The target is an HPr-rel-A system PqqD family protein from an unclassified Flavobacterium: MKLNRSLAISDNGFIFNPNTGDSFSVNDLGLSILQKIREGNSKKDIVAALCADYNAEKSVIEKDMDEFLKVIRTHQLIEFNDEA

The starting binder is a 118-residue nanobody: QVQLVETGGGLVQPGGSLKLSCAASGSIFRDNEVGWYRQAPGKQRELVATMDRDGNTYSEDSVKGRFTISRDNAKNTVYLQMNSLKPEDTAVYYCNALADESVGLQYWGQGTQVTVSS

Structure prediction before any mutation:
Amino acid sequence: MKLNRSLAISDNGFIFNPNTGDSFSVNDLGLSILQKIREGNSKKDIVAALCADYNAEKSVIEKDMDEFLKVIRTHQLIEFNDEA
Amino acid sequence: QVQLVETGGGLVQPGGSLKLSCAASGSIFRDNEVGWYRQAPGKQRELVATMDRDGNTYSEDSVKGRFTISRDNAKNTVYLQMNSLKPEDTAVYYCNALADESVGLQYWGQGTQVTVSS
Repeated sequence: MKLNRSLAISDNGFIFNPNTGDSFSVNDLGLSILQKIREGNSKKDIVAALCADYNAEKSVIEKDMDEFLKVIRTHQLIEFNDEA
Repeated sequence: QVQLVETGGGLVQPGGSLKLSCAASGSIFRDNEVGWYRQAPGKQRELVATMDRDGNTYSEDSVKGRFTISRDNAKNTVYLQMNSLKPEDTAVYYCNALADESVGLQYWGQGTQVTVSS
């Protein structure tokens, strides 16, 4: 998966998508996930990093990650390699 | 796409009233927490009032009793009734909707200016 290159993402978590006109924000967890996607990390690697950073159960992190990815796909923030 | 548009701002004298409206280009308000924030020049954006999806409201202490948040899901619109306005209420007012609590995903409008001056 790859982050849409058109996104304007601020250090404060504010995000503008010029393709849709949407303005939104995310918390520190959401910003961390988006930055890791931008850096080219896989979902598996992101989950592992978040588990370490937040000292949290893998299943909790996986659930939050899955929910976030559904939302950001709906808003065209990332590209998936699989056909829709 | 989700776009929020605030209207109803303007210039008003101290003690006056305004009603702000926030219309969405989708049904983003129906099942989500909604809110109003404000940002005065040179200051950080601050919370004013929220309403959760069950209709429970919260207002910041500085506006409690003067400002009332409401919503009309059929019109996909959120309101802020502002009474007893003070010069300290001068700011750009933004509405938002919290779309995902896990990552704090919030949609924002472009804002409407409220100016309270004698």

The site pairs a target strand, Gly21 to Ser25, and the loop after it with a helical face bearing Asp64, Glu67, Phe68, Val71 and His75. The nanobody, numbered sequentially rather than by an antibody scheme, meets it mainly through CDR3. Binder Val103, Gln106 and framework Trp108 form backbone-to-backbone hydrogen bonds with target Asn27, Ser25 and Ser23, respectively.

All structures and outcomes here are computed predictions, untested by experiment. Each variant is built on and compared with the reference, the best design so far.

## Tyr107→Asp

Under Tyr107→Asp, predicted binding is far worse. The binder's tyrosine lies against target Phe24 and His75 and hydrogen-bonds to the latter. The variant has no reliable pose, but a short carboxylate is presumably a poor substitute for a ring among these aromatic neighbours.

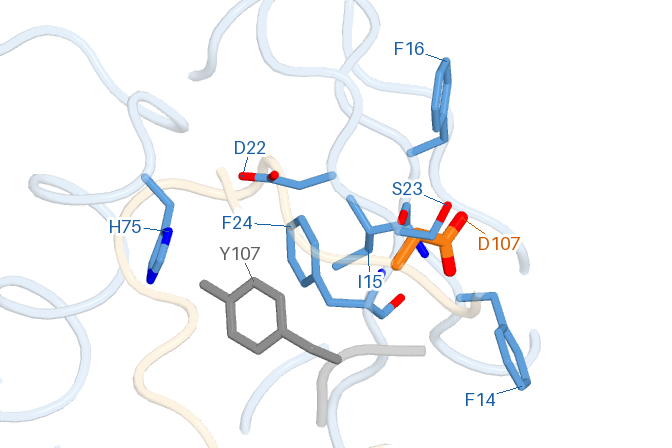
Tyr107→Asp overlaid on the reference pose, with the old side chain gray, the new one orange and target residues, including Phe24 and His75, blue. Throughout, dashed lines are the polar contacts of just the one model drawn; the text follows the consensus of the predictions, so the two can differ.

## Gly104→Phe and Tyr107→Trp

With Gly104→Phe and Tyr107→Trp, modelled affinity comes out far behind the reference. Binder Gly104 only grazes target Ser25, Val26 and Asn27, and the variant cannot be placed with confidence. Both edits add bulk, so crowding at either position is plausible.

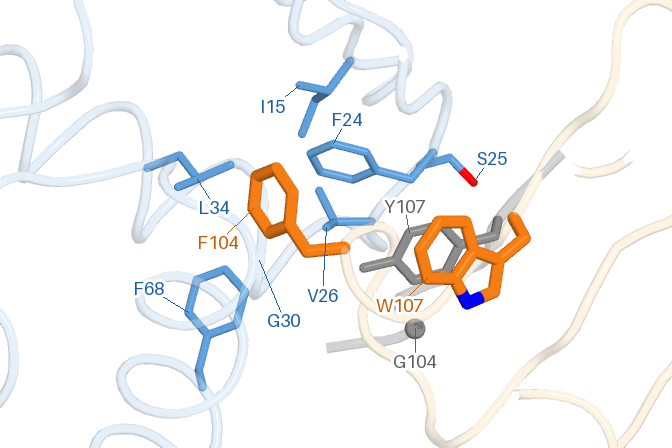
Gly104→Phe and Tyr107→Trp overlaid on the reference pose, near target Phe24, Val26 and Phe68.

## Asp100→Ile and Leu105→Ser

I expect from the model that Asp100→Ile with Leu105→Ser weakens binding greatly. Binder Asp100 sits near the like charge of target Glu67, while binder Leu105 rests on target Phe24 and Val71. No dependable pose emerges. Lost hydrophobic packing may outweigh any relief of repulsion, though the two effects are not separated.

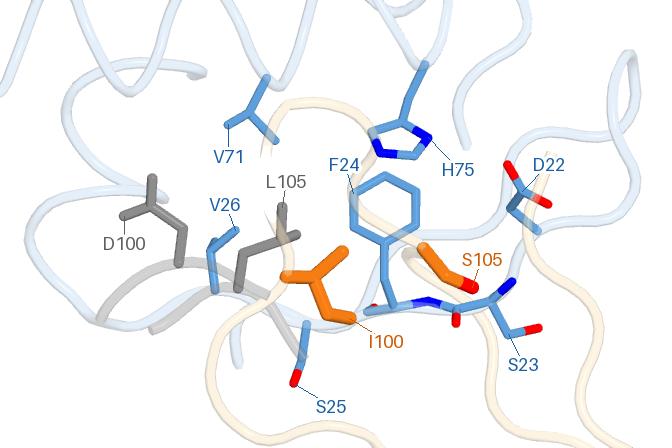
Asp100→Ile and Leu105→Ser overlaid on the reference pose, near target Phe24 and Val71.

## Leu105→Pro

Computed against the reference, Leu105→Pro is strongly negative for binding. The binding geometry becomes uncertain. Proline lacks leucine's reach toward target Phe24 and Val71, and may also distort the backbone beside the bond from binder Gln106 to target Ser25.

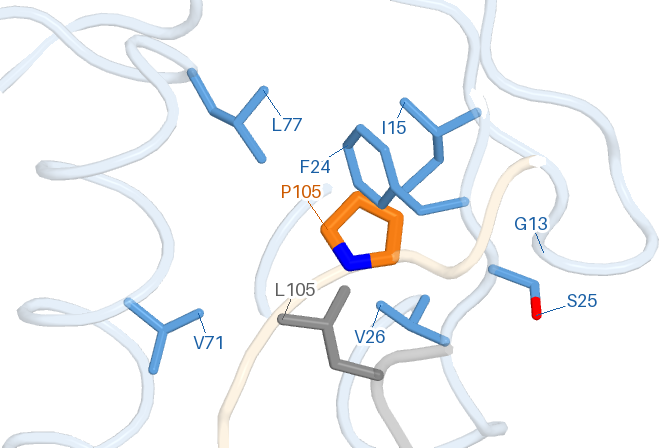
Leu105→Pro overlaid on the reference pose, near target Phe24, Ser25 and Val71.

## Leu105→His

The calculations indicate that Leu105→His strongly disfavors complex formation. Again there is no trustworthy pose. Histidine retains bulk but is flat and polar, which suggests that the target's Phe24 and Val71 patch needs leucine's shape or oiliness as well as its size.

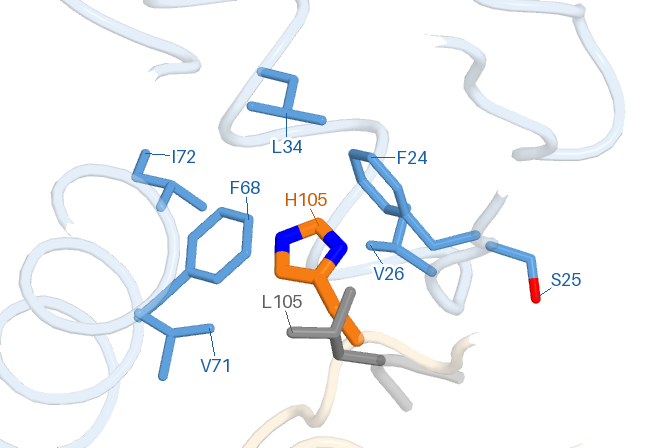
Leu105→His overlaid on the reference pose, near target Phe24, Phe68 and Val71.

## Asp100→Ser

Under Asp100→Ser, predicted binding is essentially unaffected. Serine removes the negative charge beside target Glu67 and scarcely contacts that residue. The repulsion apparently costs little, and the starting design remains the reference.

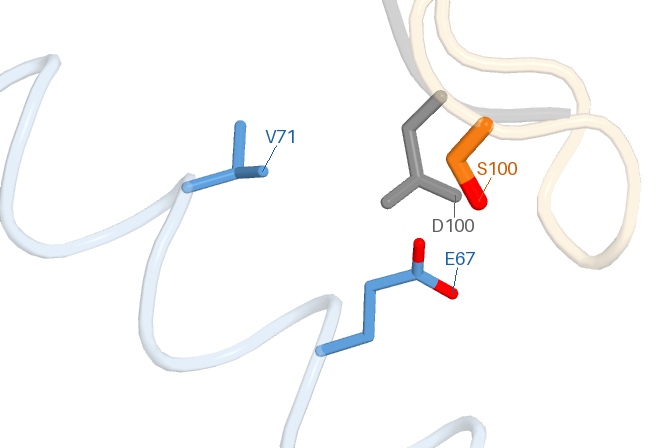
Asp100→Ser with target Glu67 and Val71.

## Val103→Leu and Leu105→Asn

The computed affinity of the Val103→Leu, Leu105→Asn variant falls far behind the reference. Binder Val103 nestles against target Leu29, Gly30 and Phe68; the variant's contacts cannot be assigned. A polar residue replacing Leu105 is the likelier cause, given the single edits there, but the larger side chain at 103 could contribute.

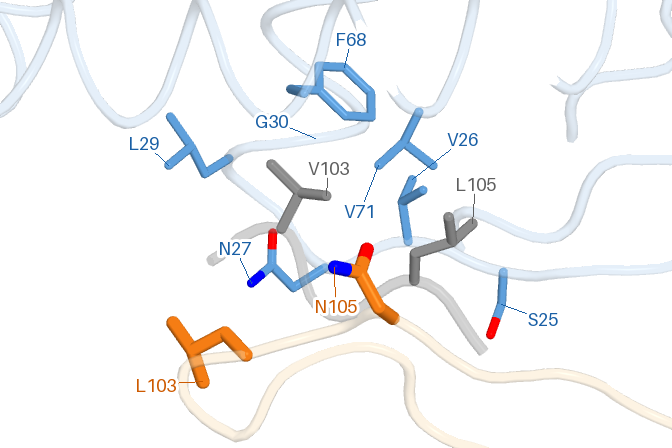
Val103→Leu and Leu105→Asn overlaid on the reference pose, near target Leu29, Phe68 and Val71.

## Asp100→His and Gln106→Arg

My reading of the prediction is that Asp100→His with Gln106→Arg strengthens binding. Histidine packs against target Glu67 and hydrogen-bonds to it, replacing a like-charge encounter. Binder Arg106 keeps the backbone bond to target Ser25 and adds no contact. The histidine offers the visible explanation, but neither edit is isolated. Both enter the reference.

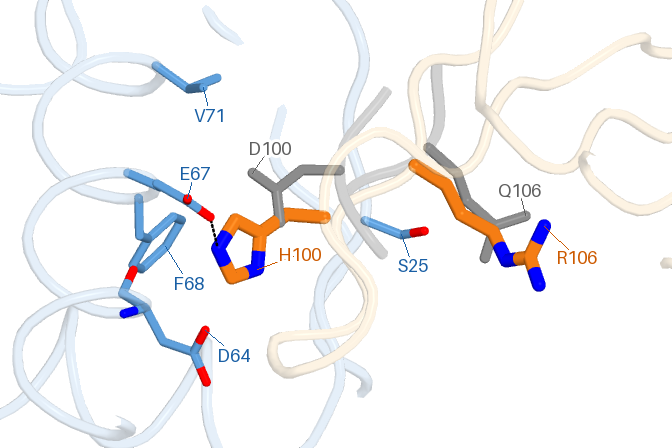
Asp100→His and Gln106→Arg with target Ser25, Asp64 and Glu67.

## Ser102→Tyr and Val103→Asp

For Ser102→Tyr with Val103→Asp, the computed outcome is about flat. Both positions keep their backbone bonds to target Asn27. Tyrosine gains packing on target Asp64, while the new aspartate loses target Leu29 and brings a like charge near Asp64. Gains and losses may cancel, and neither edit is kept.

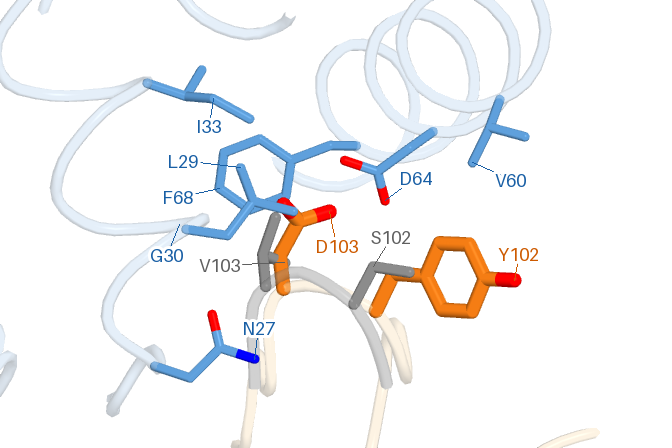
Ser102→Tyr and Val103→Asp with target Asn27, Leu29 and Asp64.

## Gly104→Thr and Leu105→Tyr

In the calculations, Gly104→Thr with Leu105→Tyr heavily disfavors the complex. In the reference, binder Leu105 touches target Phe24, Val26 and Val71. The variant has no convincing pose: tyrosine may be too large for that space, or branched threonine may strain the loop.

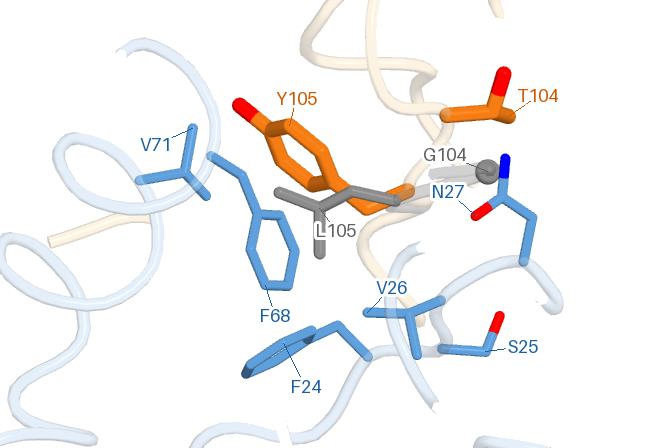
Gly104→Thr and Leu105→Tyr with target Phe24, Val26 and Val71.

## Val103→Ala

Under Val103→Ala, predicted binding is better. Alanine gives up target Leu29 and Gly30 but retains Phe68 and the backbone bond to Asn27. Binder His100 gains a hydrogen bond to target Asp64 and packing on Phe68, while binder Trp108 loses target Phe14. The smaller side chain may let the loop settle more favorably against the helix. This variant becomes the reference.

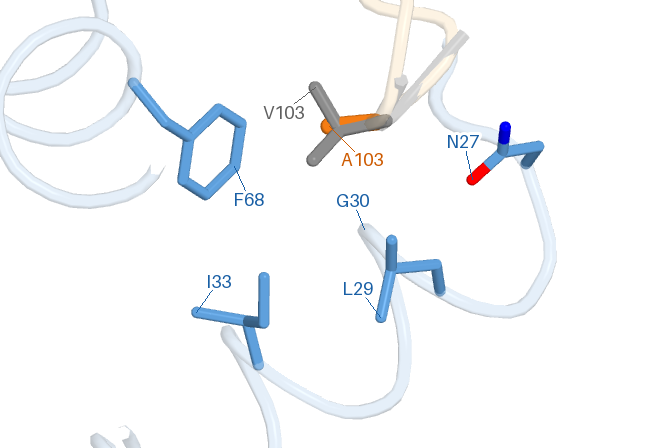
Val103→Ala with target Asn27, Leu29, Gly30 and Phe68.

## Asp31→Ala

The modelled affinity of the Asp31→Ala variant comes out about even with the reference. This CDR1 position makes no lasting target contact with either side chain. Binder Trp108 regains target Phe14 without evident benefit, and the edit is not kept.

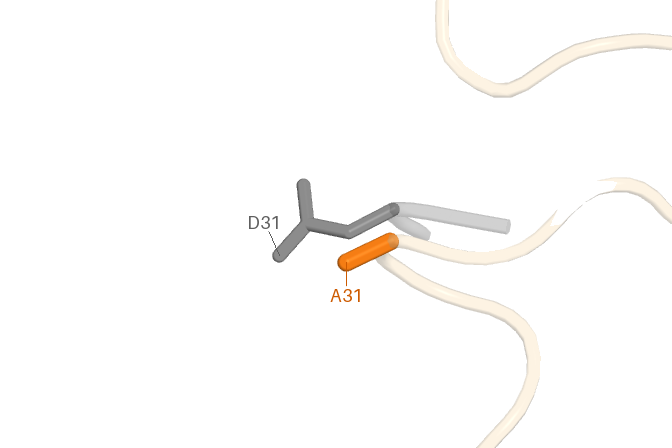
Asp31→Ala, with no target residue close enough to draw.

## His100→Thr and Gly104→Gln

From the model, I expect His100→Thr with Gly104→Gln to leave binding much the same. Threonine loses histidine's hydrogen bonds to target Asp64 and rests on Glu67 and Val71, while glutamine leans on target Asn27. Position 104 can therefore accept a side chain, at least in this pairing. The reference stands.

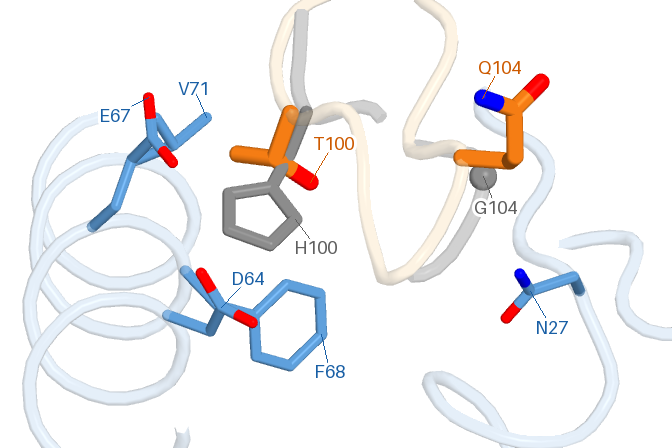
His100→Thr and Gly104→Gln with target Asn27, Asp64, Glu67 and Val71.

## Ser102→Thr

Computed against the reference, Ser102→Thr is roughly flat for binding. Threonine preserves the backbone bond to target Asn27 and the hydrogen bond to target Asp64. Its extra packing on Asp64 brings no clear gain, so serine stays.

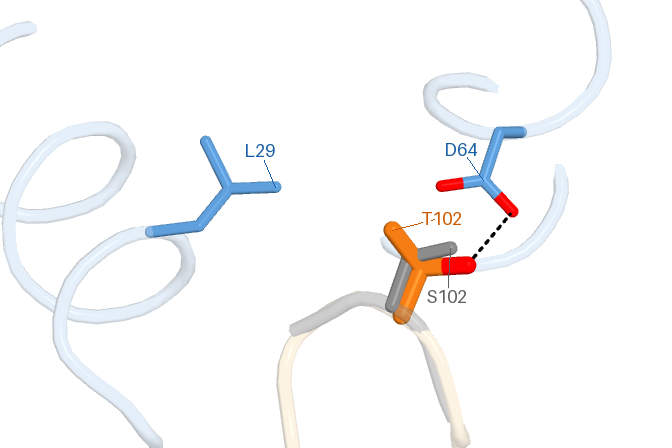
Ser102→Thr with target Leu29 and Asp64.

## Ala99→Leu and Glu101→Arg

The calculations indicate that Ala99→Leu with Glu101→Arg strongly favors complex formation. Alanine hardly reaches target Val71, whereas leucine covers both Val71 and His75. Binder Tyr107 trades its contact with Val71 and its bond to His75 for packing and a hydrogen bond with target Asp22, and binder Val2 leaves His75.

Binder residue 101 only brushes target Asn27 before and after. Better hydrophobic coverage of the helix is an attractive explanation, but the charge reversal could also help, given the target's acidic Asp64 and Glu67. The credit cannot be divided, and both edits join the reference.

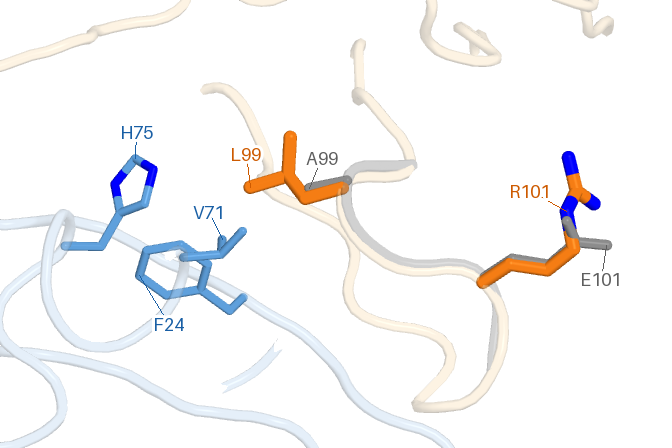
Ala99→Leu and Glu101→Arg with target Phe24, Val71 and His75.

## Asp31→Ala and Arg53→Lys

Under Asp31→Ala and Arg53→Lys, predicted binding is practically unaffected. These CDR1 and CDR2 positions have no persistent contact with the target before or after, and neither edit is carried forward.

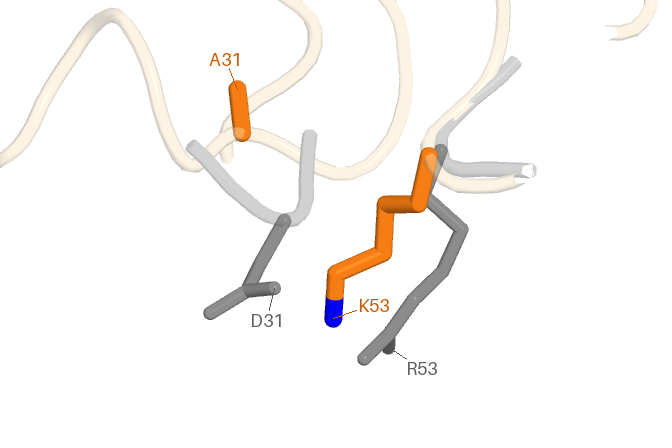
Asp31→Ala and Arg53→Lys, with the reference binder overlaid on the new pose and no target residue close enough to draw.

## Leu99→Tyr and Gly104→Tyr

With Leu99→Tyr and Gly104→Tyr, computed affinity comes out far behind the reference. Binder Tyr99 still covers target Val71 and His75 and adds a hydrogen bond to His75, while binder Tyr104 meets target Asn27. Elsewhere, binder Tyr107 gains packing on target His75, and binder Trp108 loses packing on target Ser25. These contacts do not explain so large a loss.

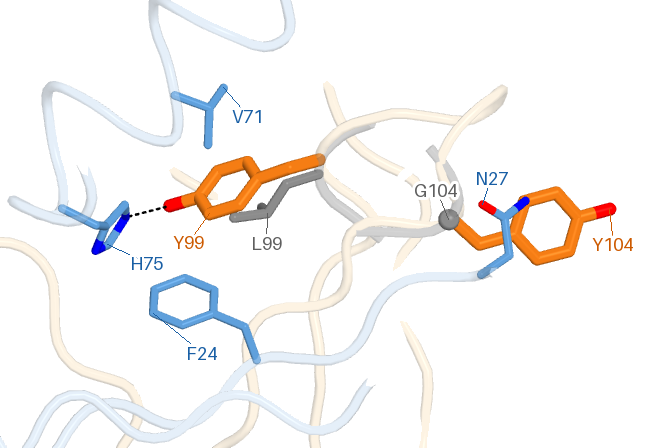
Leu99→Tyr and Gly104→Tyr with target Asn27, Val71 and His75.

## Tyr58→Asn and His100→Asp

I read the prediction for Tyr58→Asn with His100→Asp as little change in binding. Binder position 58, in CDR2, makes no steady target contact. Aspartate at 100 keeps target Phe68 but loses the bonds to Asp64 and restores the like charge near Glu67. That tolerance cautions against crediting histidine alone for the earlier gain. The reference is unchanged.

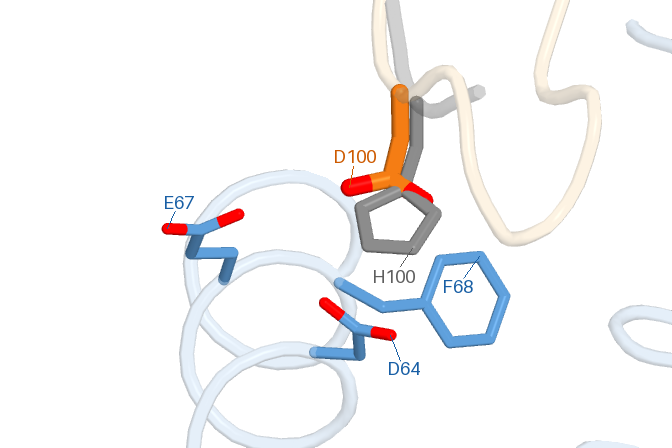
His100→Asp with target Asp64, Glu67 and Phe68.

## Ser102→Thr and Gly104→Ser

For Ser102→Thr with Gly104→Ser, the computed outcome is about flat. Threonine again adds packing on target Asp64, and serine touches and hydrogen-bonds to target Asn27. Such polar contacts may only repay the cost of displacing water. Neither edit is kept.

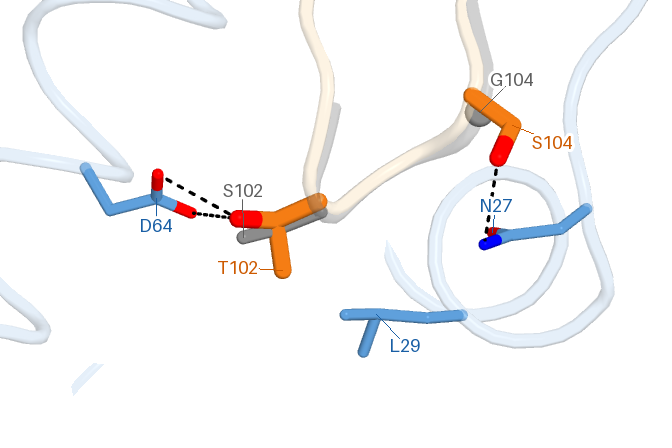
Ser102→Thr and Gly104→Ser with target Asn27, Leu29 and Asp64.

## What the target wants

The best design combines Ala99→Leu, Asp100→His, Glu101→Arg, Val103→Ala and Gln106→Arg. Its interface is confidently modelled, and it is predicted to bind far better than the start: QVQLVETGGGLVQPGGSLKLSCAASGSIFRDNEVGWYRQAPGKQRELVATMDRDGNTYSEDSVKGRFTISRDNAKNTVYLQMNSLKPEDTAVYYCNALLHRSAGLRYWGQGTQVTVSS

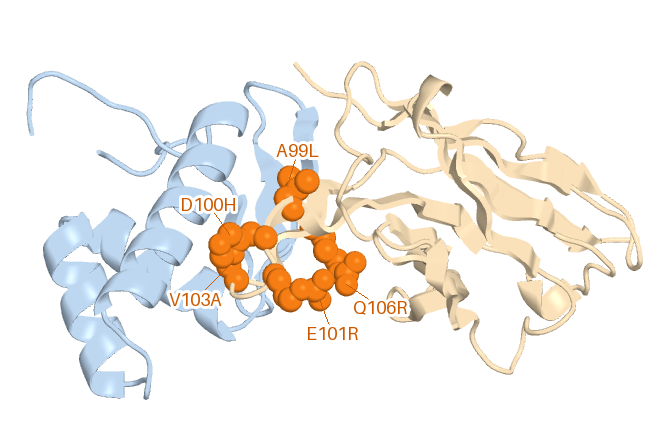
The final complex, with the target pale blue, the binder pale orange and side chains that differ from the start as orange spheres.

The predictions favor a binder whose backbone at 103, 106 and 108 pairs with target Asn27, Ser25 and Ser23, with hydrophobic side chains alongside. Binder Leu105 sits among target Phe24, Val26, Phe68 and Val71, binder Tyr107 and Trp108 cover target Phe24, and binder Leu99 lies on target Val71 and His75.

Alanine is preferred to valine at binder position 103, and either serine or threonine at 102 can bond to target Asp64. Position 100 is permissive, although histidine complements the acidic helix. Arginines at 101 and 106 accompany predicted gains, but their individual worth is unresolved.

The predictions argue against replacing Leu105, since every variant that does so fares far worse, and against aspartate at 107. Glycine, serine and glutamine appear acceptable at 104. Aromatics or threonine there, tyrosine at 99 and tryptophan at 107 deserve caution, though each was seen only alongside another edit.